Target, an archaeal diphthamide synthase domain-containing protein: MRLAALYTGGKDSTYAIYKAASKGHSVEYLLTVFPQSAESYMYHFPNLHITRLQAEAMNIPQLTATSAGVREAELEDLKGLVAKIADRVDGLLTGAIASNYQRSRIERICRGFGLEVFAPLWGMDPWALLDELLDAGFEVVITAVNAAGFDAGWLGRRLDRDAVEDLRWLVERYGISPVGEGGEMESLVLYCPLFERRIEILKARKIWRGDSGYLSIEEARLV

Starting design, an 85-residue minibinder: MFFFDFFFFLFFYGGNGGAEKYLQSMFDYVTNKGDEDDFKELLYLFQDIIKKTKNSKDPKYKKVREKAKKLYKKLYKIYEEKYLN

Computed backbone of the complex, before any changes:
């Protein structure tokens, strides 16, 4: 199938592309919706600008939209992107693992355009997903954390075997999700076998707020 | 980003009761203007929140879980009356 991938640059959305390609599918487009800050309670999702480098590294065209962040605007913005390429793809690719909410909204969009939903990570064991990522040679950094048990040292930390062991301890002690699917952490892929070049972070700043924080990547390049 | 990283967005930027208010505003929209698909999707959202946070020991996740439980019960009753009768 020819697919358009819903893409954020994290481990799940990137691994979904990897799995789809491994099954002989062709990922033709990346679709990214950027949030727009709401005044008091909303920020831009950090580091989405890095998806431009990731798209270049994979040699896949990226289409983008900026959402106002109100409830139905994001859905309409995504529909707008899909409409531009609906006649050039057979389906949408999602990195969704277990969210019936996310899946049902994607399915509703796909019904409206006559497209299929491809969710290669659906129902995977979280620990198996992390093991598969590392076995496949994915280089992933943690870019945000938001739960008891995390500290600022996680910001910019590579997701390697030692980090996975530390996550096991946090899961057992604090009840967090091992893949961050409950909103406890965010990640960014710096390299995987689909990338022709690696992302090198040149300048970044850690922002820490007691029990949560994020890494703001100010400069990066393809090498 | 509602589709891509909804749960991160909800919890990271929804502190000081903001996440609970956002869930309430979604409930109000769906019950006043939503179609059957909107109801089903919002029921899924509340179920997802409850499931993803069930083992969390972090107070901010516990508060949002309790709000989601309350809203789920109310929404399911309305959905049942409108669509399952």
């Amino acid at each position: 199938m020819r697919l358009a991938a819903l893409y954020t640059g994290g481990k799940d959305s990137t691994y979904a592309i990897y799995k789809a390609a491994s099954k002989g599918h062709s990922v033709e487009y990346l679709l990214t919706v950027f949030p727009q800050s709401a005044e008091s309670y909303m920020y831009h999702f950090p580091n989405l600008h890095i998806t431009r480098l990731q798209a270049e590294a994979m040699n896949i065209p990226q289409l983008t939209a900026t959402s106002a962040g109100v409830r139905e605007a994001e859905l309409e913005d995504l529909k707008g992107l899909v409409a531009k390429i609906a006649d050039r793809v057979d389906g949408l690719l999602t990195g969704a693992i277990a969210s019936n909410y996310q899946r049902s909204r994607i399915e509703r969009i796909c019904r409206g355009f006559g497209l299929e939903v491809f969710a290669p990570l659906w129902g995977m064991d979280p620990w198996a997903l992390l093991d598969e990522l590392l076995d496949a040679g994915f280089e992933v950094v943690i870019t945000a954390v938001n739960a008891a048990g995390f500290d600022a040292g996680w910001l910019g930390r590579r997701l390697d075997r030692d980090a996975v062991e530390d996550l096991r301890w946090l899961v057992e002690r604090y009840g967090i999700s091992p893949v961050g699917e409950g909103g406890e952490m965010e990640s960014l892929v710096l390299y995987c076998p689909l990338f022709e070049r690696r992302i090198e972070i040149l300048k970044a700043r850690k922002i820490w707020r007691g029990d949560s924080g994020y890494l703001s990547i100010e400069e990066a390049r393809l090498v | 980003m509602f589709f891509f990283d909804f749960f991160f967005f909800l919890f990271f930027y929804g502190g000081n009761g903001g996440a609970e208010k956002y869930l309430q505003s979604m409930f109000d929209y769906v019950t006043n203007k939503g179609d059957e698909d909107d109801f089903k999707e919002l029921l899924y959202l509340f179920q997802d929140i409850i499931k993803k946070t069930k083992n969390s020991k972090d107070p901010k996740y516990k508060k949002v879980r309790e709000k989601a439980k309350k809203l789920y019960k109310k929404l399911y009753k309305i959905y049942e009356e409108k669509y399952l009768n």

The site on the target includes a helix bearing Tyr101, Arg105 and Arg108, a nonpolar patch around Met42 and Phe45, and loops running through Ser99, Asn146–Ala148 and Glu181–Gly183. The binder meets it with a phenylalanine-rich N-terminal loop and first helix, an acidic third helix, and the start of its fourth. Nothing here was measured: the structures and all effects on binding are computed predictions. Each variant is built on, and compared with, the best design so far, called the template.

The first substitution is Phe3→Val, in the binder's N-terminal loop, where the ring lies against the target's Glu74, Leu75, Leu78 and Arg105. The variant ranks about level with the template, which is retained. Valine touches the target's Ile106 instead, and its backbone hydrogen-bonds to Gln102. The loop may be adaptable enough to trade one set of contacts for another.

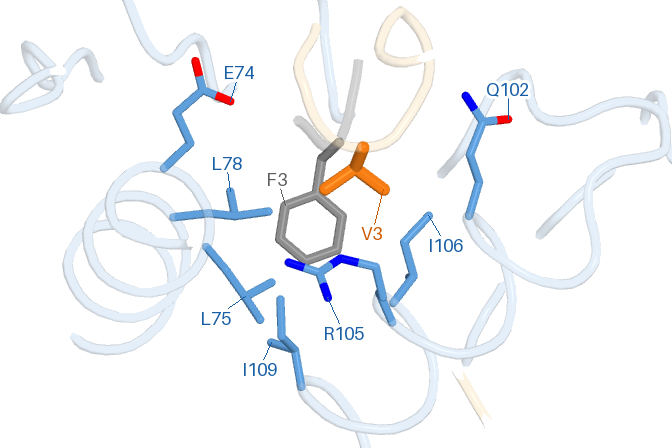
Phe3→Val near the target's Glu74, Gln102, Arg105 and Ile106, with the old side chain in gray, the new one in orange and target residues in blue. Each close-up shows one of several predicted models, with close polar atoms joined by dashes; a bond that most other predictions lack is treated as absent in the text.

Tyr44→Trp enlarges a ring on the binder's third helix that rests on the target's Asn100, Tyr101 and Ser104. Predicted affinity is lower. Tryptophan still reaches Asn100 and Tyr101 but loses Ser104, suggesting that the bulkier indole fits this stretch of helix less closely.

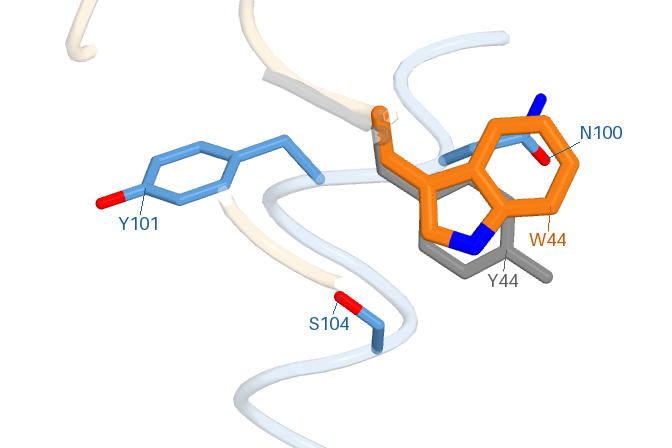
Tyr44→Trp beside the target's Asn100, Tyr101 and Ser104.

One turn earlier, Glu41→Val replaces a binder residue that leans on the target's Tyr101 and Arg105 and forms salt bridges with Arg105 and Arg108. This variant ranks far lower. Valine preserves the packing but cannot pair with either arginine, and the binder's Asp37 also loses its bridge to Arg108. The lost charge pairing is the likeliest cause, although valine's weak preference for helices may contribute.

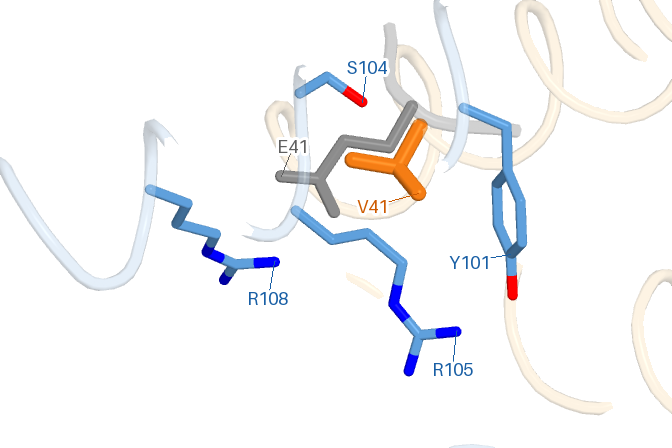
Glu41→Val facing the target's Tyr101, Arg105 and Arg108.

On the binder's fourth helix, Tyr61→Arg changes a residue that touches the target's Ala147 and hydrogen-bonds to the backbone of Asn146 and Gly183. Predicted affinity is higher, and the variant becomes the template. Arginine keeps those hydrogen bonds and extends them to Gly182. Its guanidinium group is a broad hydrogen-bond donor, which probably suits loops whose backbone carbonyls are exposed.

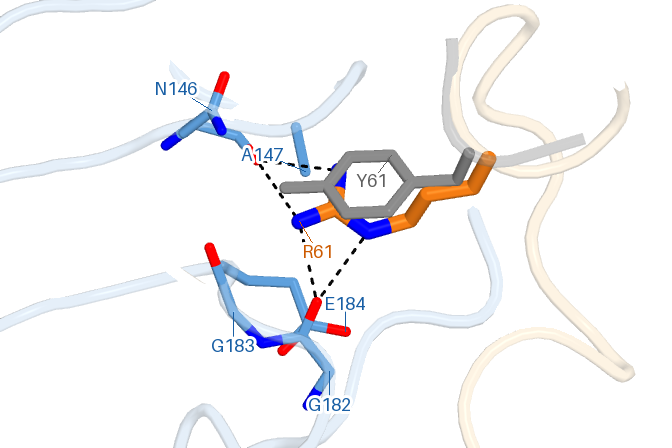
Tyr61→Arg among the target's Asn146, Ala147, Gly182 and Gly183.

Asp58→Ser falls in the binder loop just before that helix, where the aspartate sits against the target's Ala148 and hydrogen-bonds to its backbone. The result ranks lower than the template. Serine makes no lasting contact with the target, perhaps because it is too short to bridge the gap.

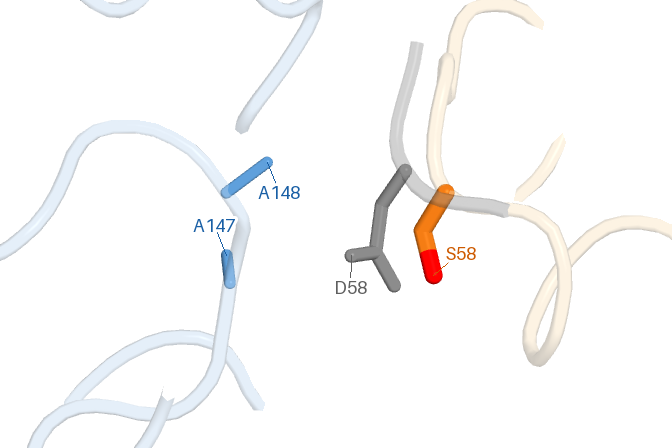
Asp58→Ser next to the target's Ala147 and Ala148.

Phe9→Lys puts a charge on the binder's first helix, in place of a ring that contacts the target's Tyr43 in the current template. Predicted affinity hardly moves, and Phe9 stays. Lysine forms a salt bridge with the target's Glu74 while contacts along the binder's N-terminal loop reshuffle, so the gains may simply offset the lost aromatic packing.

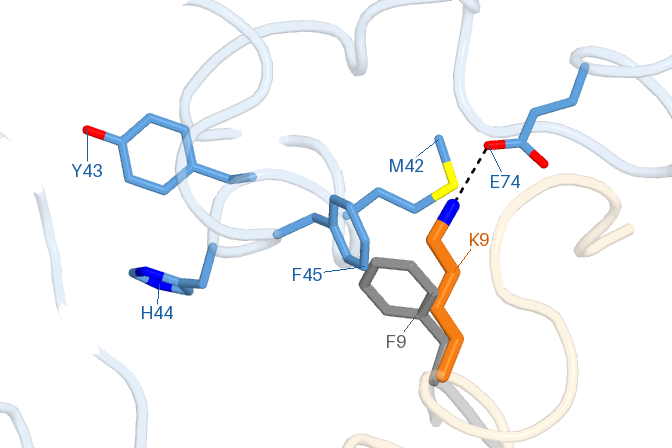
Phe9→Lys with the target's Met42, Tyr43, Phe45 and Glu74.

Its neighbor is changed by Phe8→Tyr, which adds a hydroxyl to a ring nestled among the target's Ala144, Asn146, Gly183 and Glu186. The variant ranks lower. The binder shifts on the target, and tyrosine lies against Phe45, Pro46 and Glu186, away from Ala144, Asn146 and Gly183. The original niche may have no room for the hydroxyl, or no partner for it.

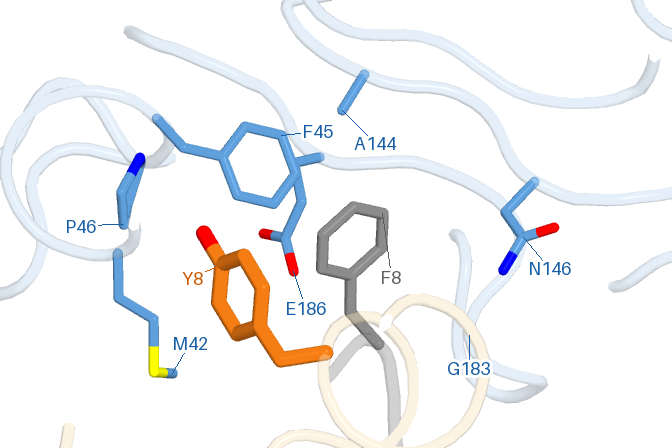
Phe8→Tyr amid the target's Phe45, Pro46, Ala144, Asn146, Gly183 and Glu186.

Back on the binder's third helix, Leu45→Val shortens a side chain that presses on the target's Tyr101. Predicted affinity is much lower. Valine still touches Tyr101, and the scattered changes elsewhere do not readily explain so large a drop. Possibly the shorter, β-branched residue covers the ring less fully or destabilizes the helix.

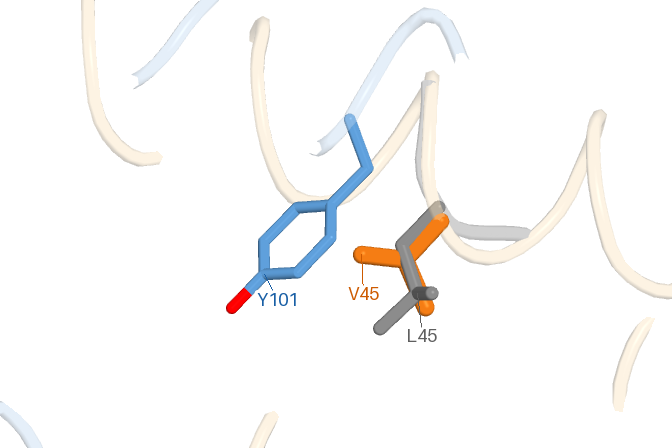
Leu45→Val against the target's Tyr101.

Further along the same helix comes Lys52→Phe. In the template, the lysine touches the target's Ser99 and engages Glu181 through packing, a salt bridge and a hydrogen bond to its backbone. This variant ranks higher and takes over as the template, carrying Arg61 with it. Phenylalanine spreads across Ala98, Ser99 and Glu181, and the binder's adjacent Lys51 gains a hydrogen bond to the backbone of Ala98. A broad, rigid ring seems to be worth more here than a flexible charge pair, which must compete with water.

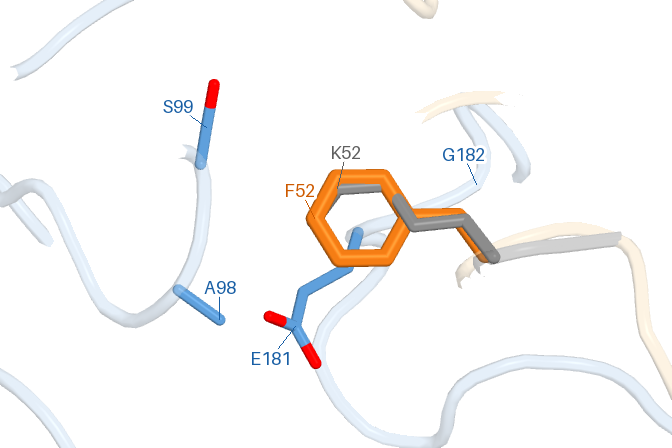
Lys52→Phe between the target's Ala98, Ser99, Glu181 and Gly182.

Arg61→Met revisits the binder residue that now touches the target's Ala147 and hydrogen-bonds to the backbone of Asn146, Gly182 and Gly183. Predicted affinity comes out lower, so arginine remains. Methionine only grazes these loops. It is long and flexible too, but lacks a donor group, which supports the inference that hydrogen bonding is what this position contributes.

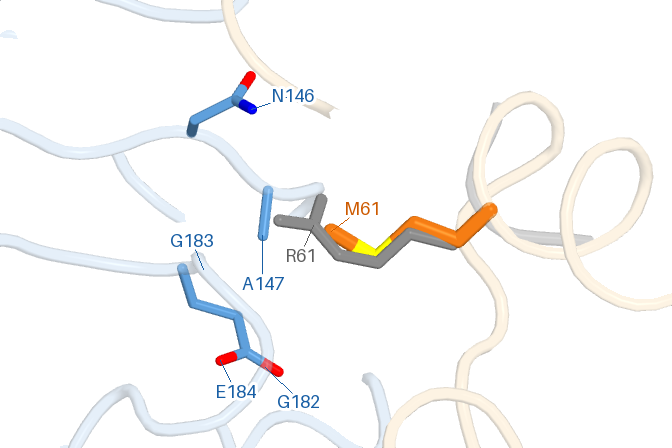
Arg61→Met near the target's Asn146, Ala147, Gly182 and Gly183.

Asn55→His alters a binder loop residue that merely brushes the target's Tyr174 and Gly175. The ranking is essentially unchanged, and the template stands. Histidine is just as loosely engaged, as might be expected at the rim of an interface.

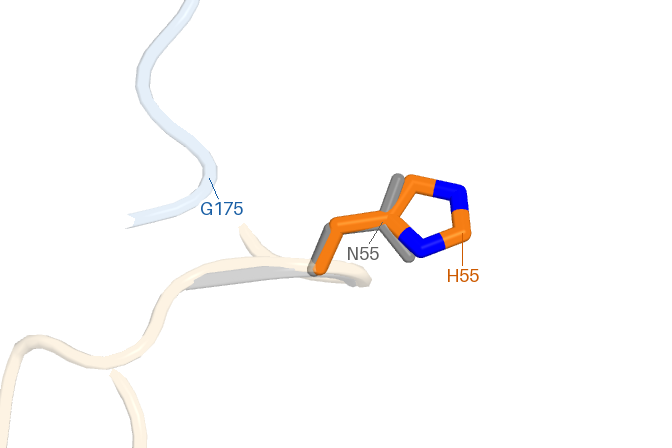
Asn55→His beside the target's Gly175.

In the loop leading into the binder's third helix, Asp35→Ser removes a carboxylate that forms a salt bridge with the target's Arg108. Predicted affinity stays about the same, and the substitution is not carried forward. Serine hydrogen-bonds to that arginine instead. Because the binder's Asp37, Asp38 and Glu41 also pair with Arg108, the charge at position 35 may be redundant.

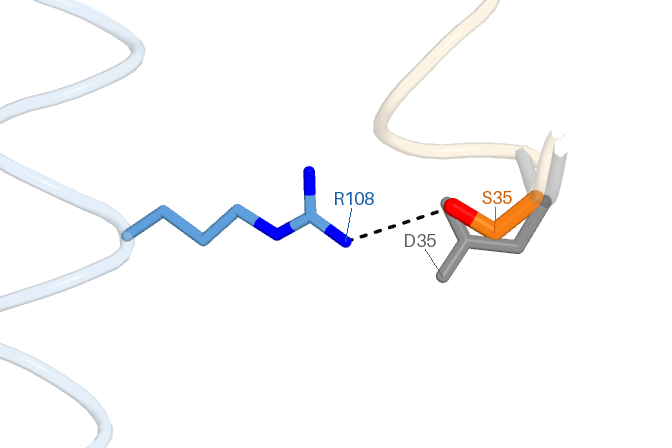
Asp35→Ser facing the target's Arg108.

Phe7→Tyr adds a hydroxyl to a ring on the binder's first helix that only skims the target's Ser99 and Glu181–Gly183. The variant ranks alongside the template without replacing it. Tyrosine settles against Ser99 and hydrogen-bonds to it, but such a bond may do little more than replace one made with water.

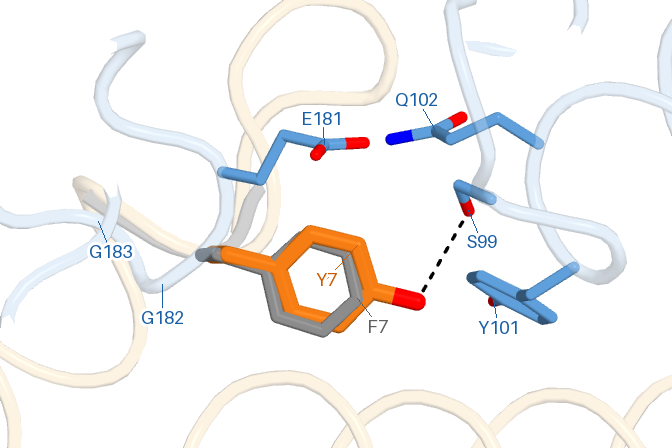
Phe7→Tyr near the target's Ser99, Glu181, Gly182 and Gly183.

Phe52→Gly strips away the binder ring that covers the target's Ala98, Ser99 and Glu181. This variant ranks lower, and phenylalanine is kept. Glycine makes only glancing contact with Gly182. Taken with the lysine result, this suggests that the position benefits from broad packing, though glycine may also loosen the helix.

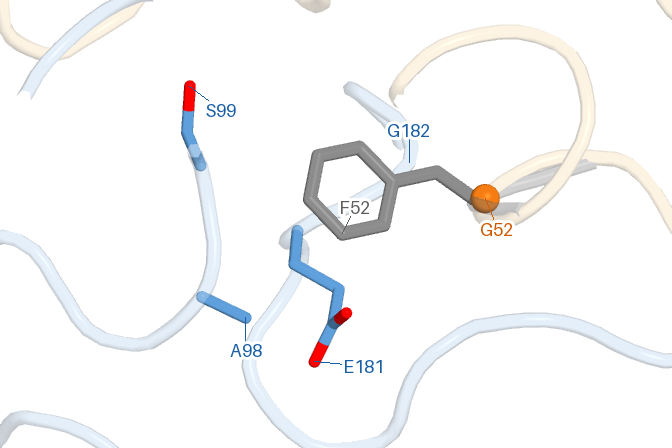
Phe52→Gly with the target's Ala98, Ser99, Glu181 and Gly182.

Phe3→Lys returns to the binder's N-terminal loop, where the ring contacts the target's Glu74, Leu75, Leu78 and Arg105 and the backbone hydrogen-bonds to Glu74. There is no clear change in predicted affinity, so the template is left as it is. Lysine lies along Glu74 and forms a salt bridge with it, while the loop's backbone hydrogen bonds to that residue disappear. With phenylalanine, valine and lysine ranking alike, the loop appears able to settle in several comparable ways.

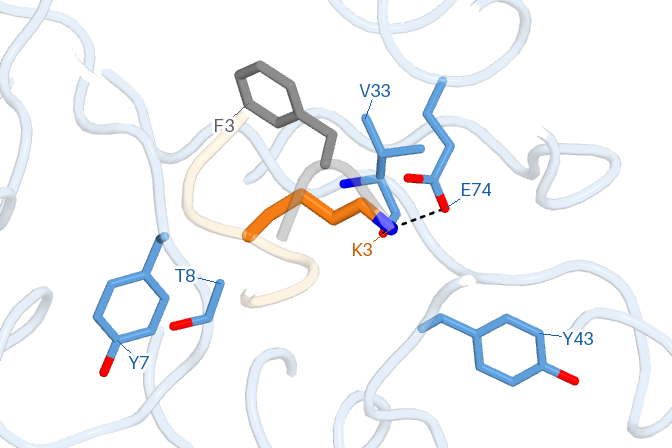
Phe3→Lys near the target's Tyr43 and Glu74, with the old binder superimposed on the new pose.

The best design overall carries Tyr61→Arg + Lys52→Phe. It ranks far higher than the starting design, and its interface is predicted with confidence.

Final design: MFFFDFFFFLFFYGGNGGAEKYLQSMFDYVTNKGDEDDFKELLYLFQDIIKFTKNSKDPKRKKVREKAKKLYKKLYKIYEEKYLN

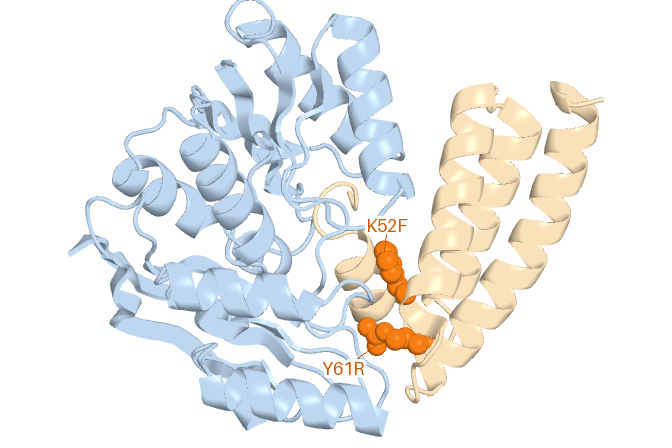
The whole final complex, with the target in pale blue, the binder in pale orange, and the side chains of Tyr61→Arg and Lys52→Phe as orange spheres.

Against this target, the predictions favor a third helix with glutamate at binder position 41 to pair with the target's Arg105 and Arg108, and leucine at 45 to cover Tyr101. Valine at either position brings the largest predicted losses. The same helix does best with tyrosine rather than tryptophan at 44, and with phenylalanine rather than lysine or glycine at 52, over the target's Ala98, Ser99 and Glu181.

At the target's Asn146–Ala148 and Glu181–Gly183 loops, the predictions favor polar side chains that reach the backbone, namely arginine at binder position 61 and aspartate at 58, along with a ring without a hydroxyl at 8. Methionine at 61, serine at 58 and tyrosine at 8 are best avoided. Binder positions 3, 7, 9, 35 and 55 tolerate the substitutions tried, but a new salt bridge or hydrogen bond there does not by itself raise predicted affinity.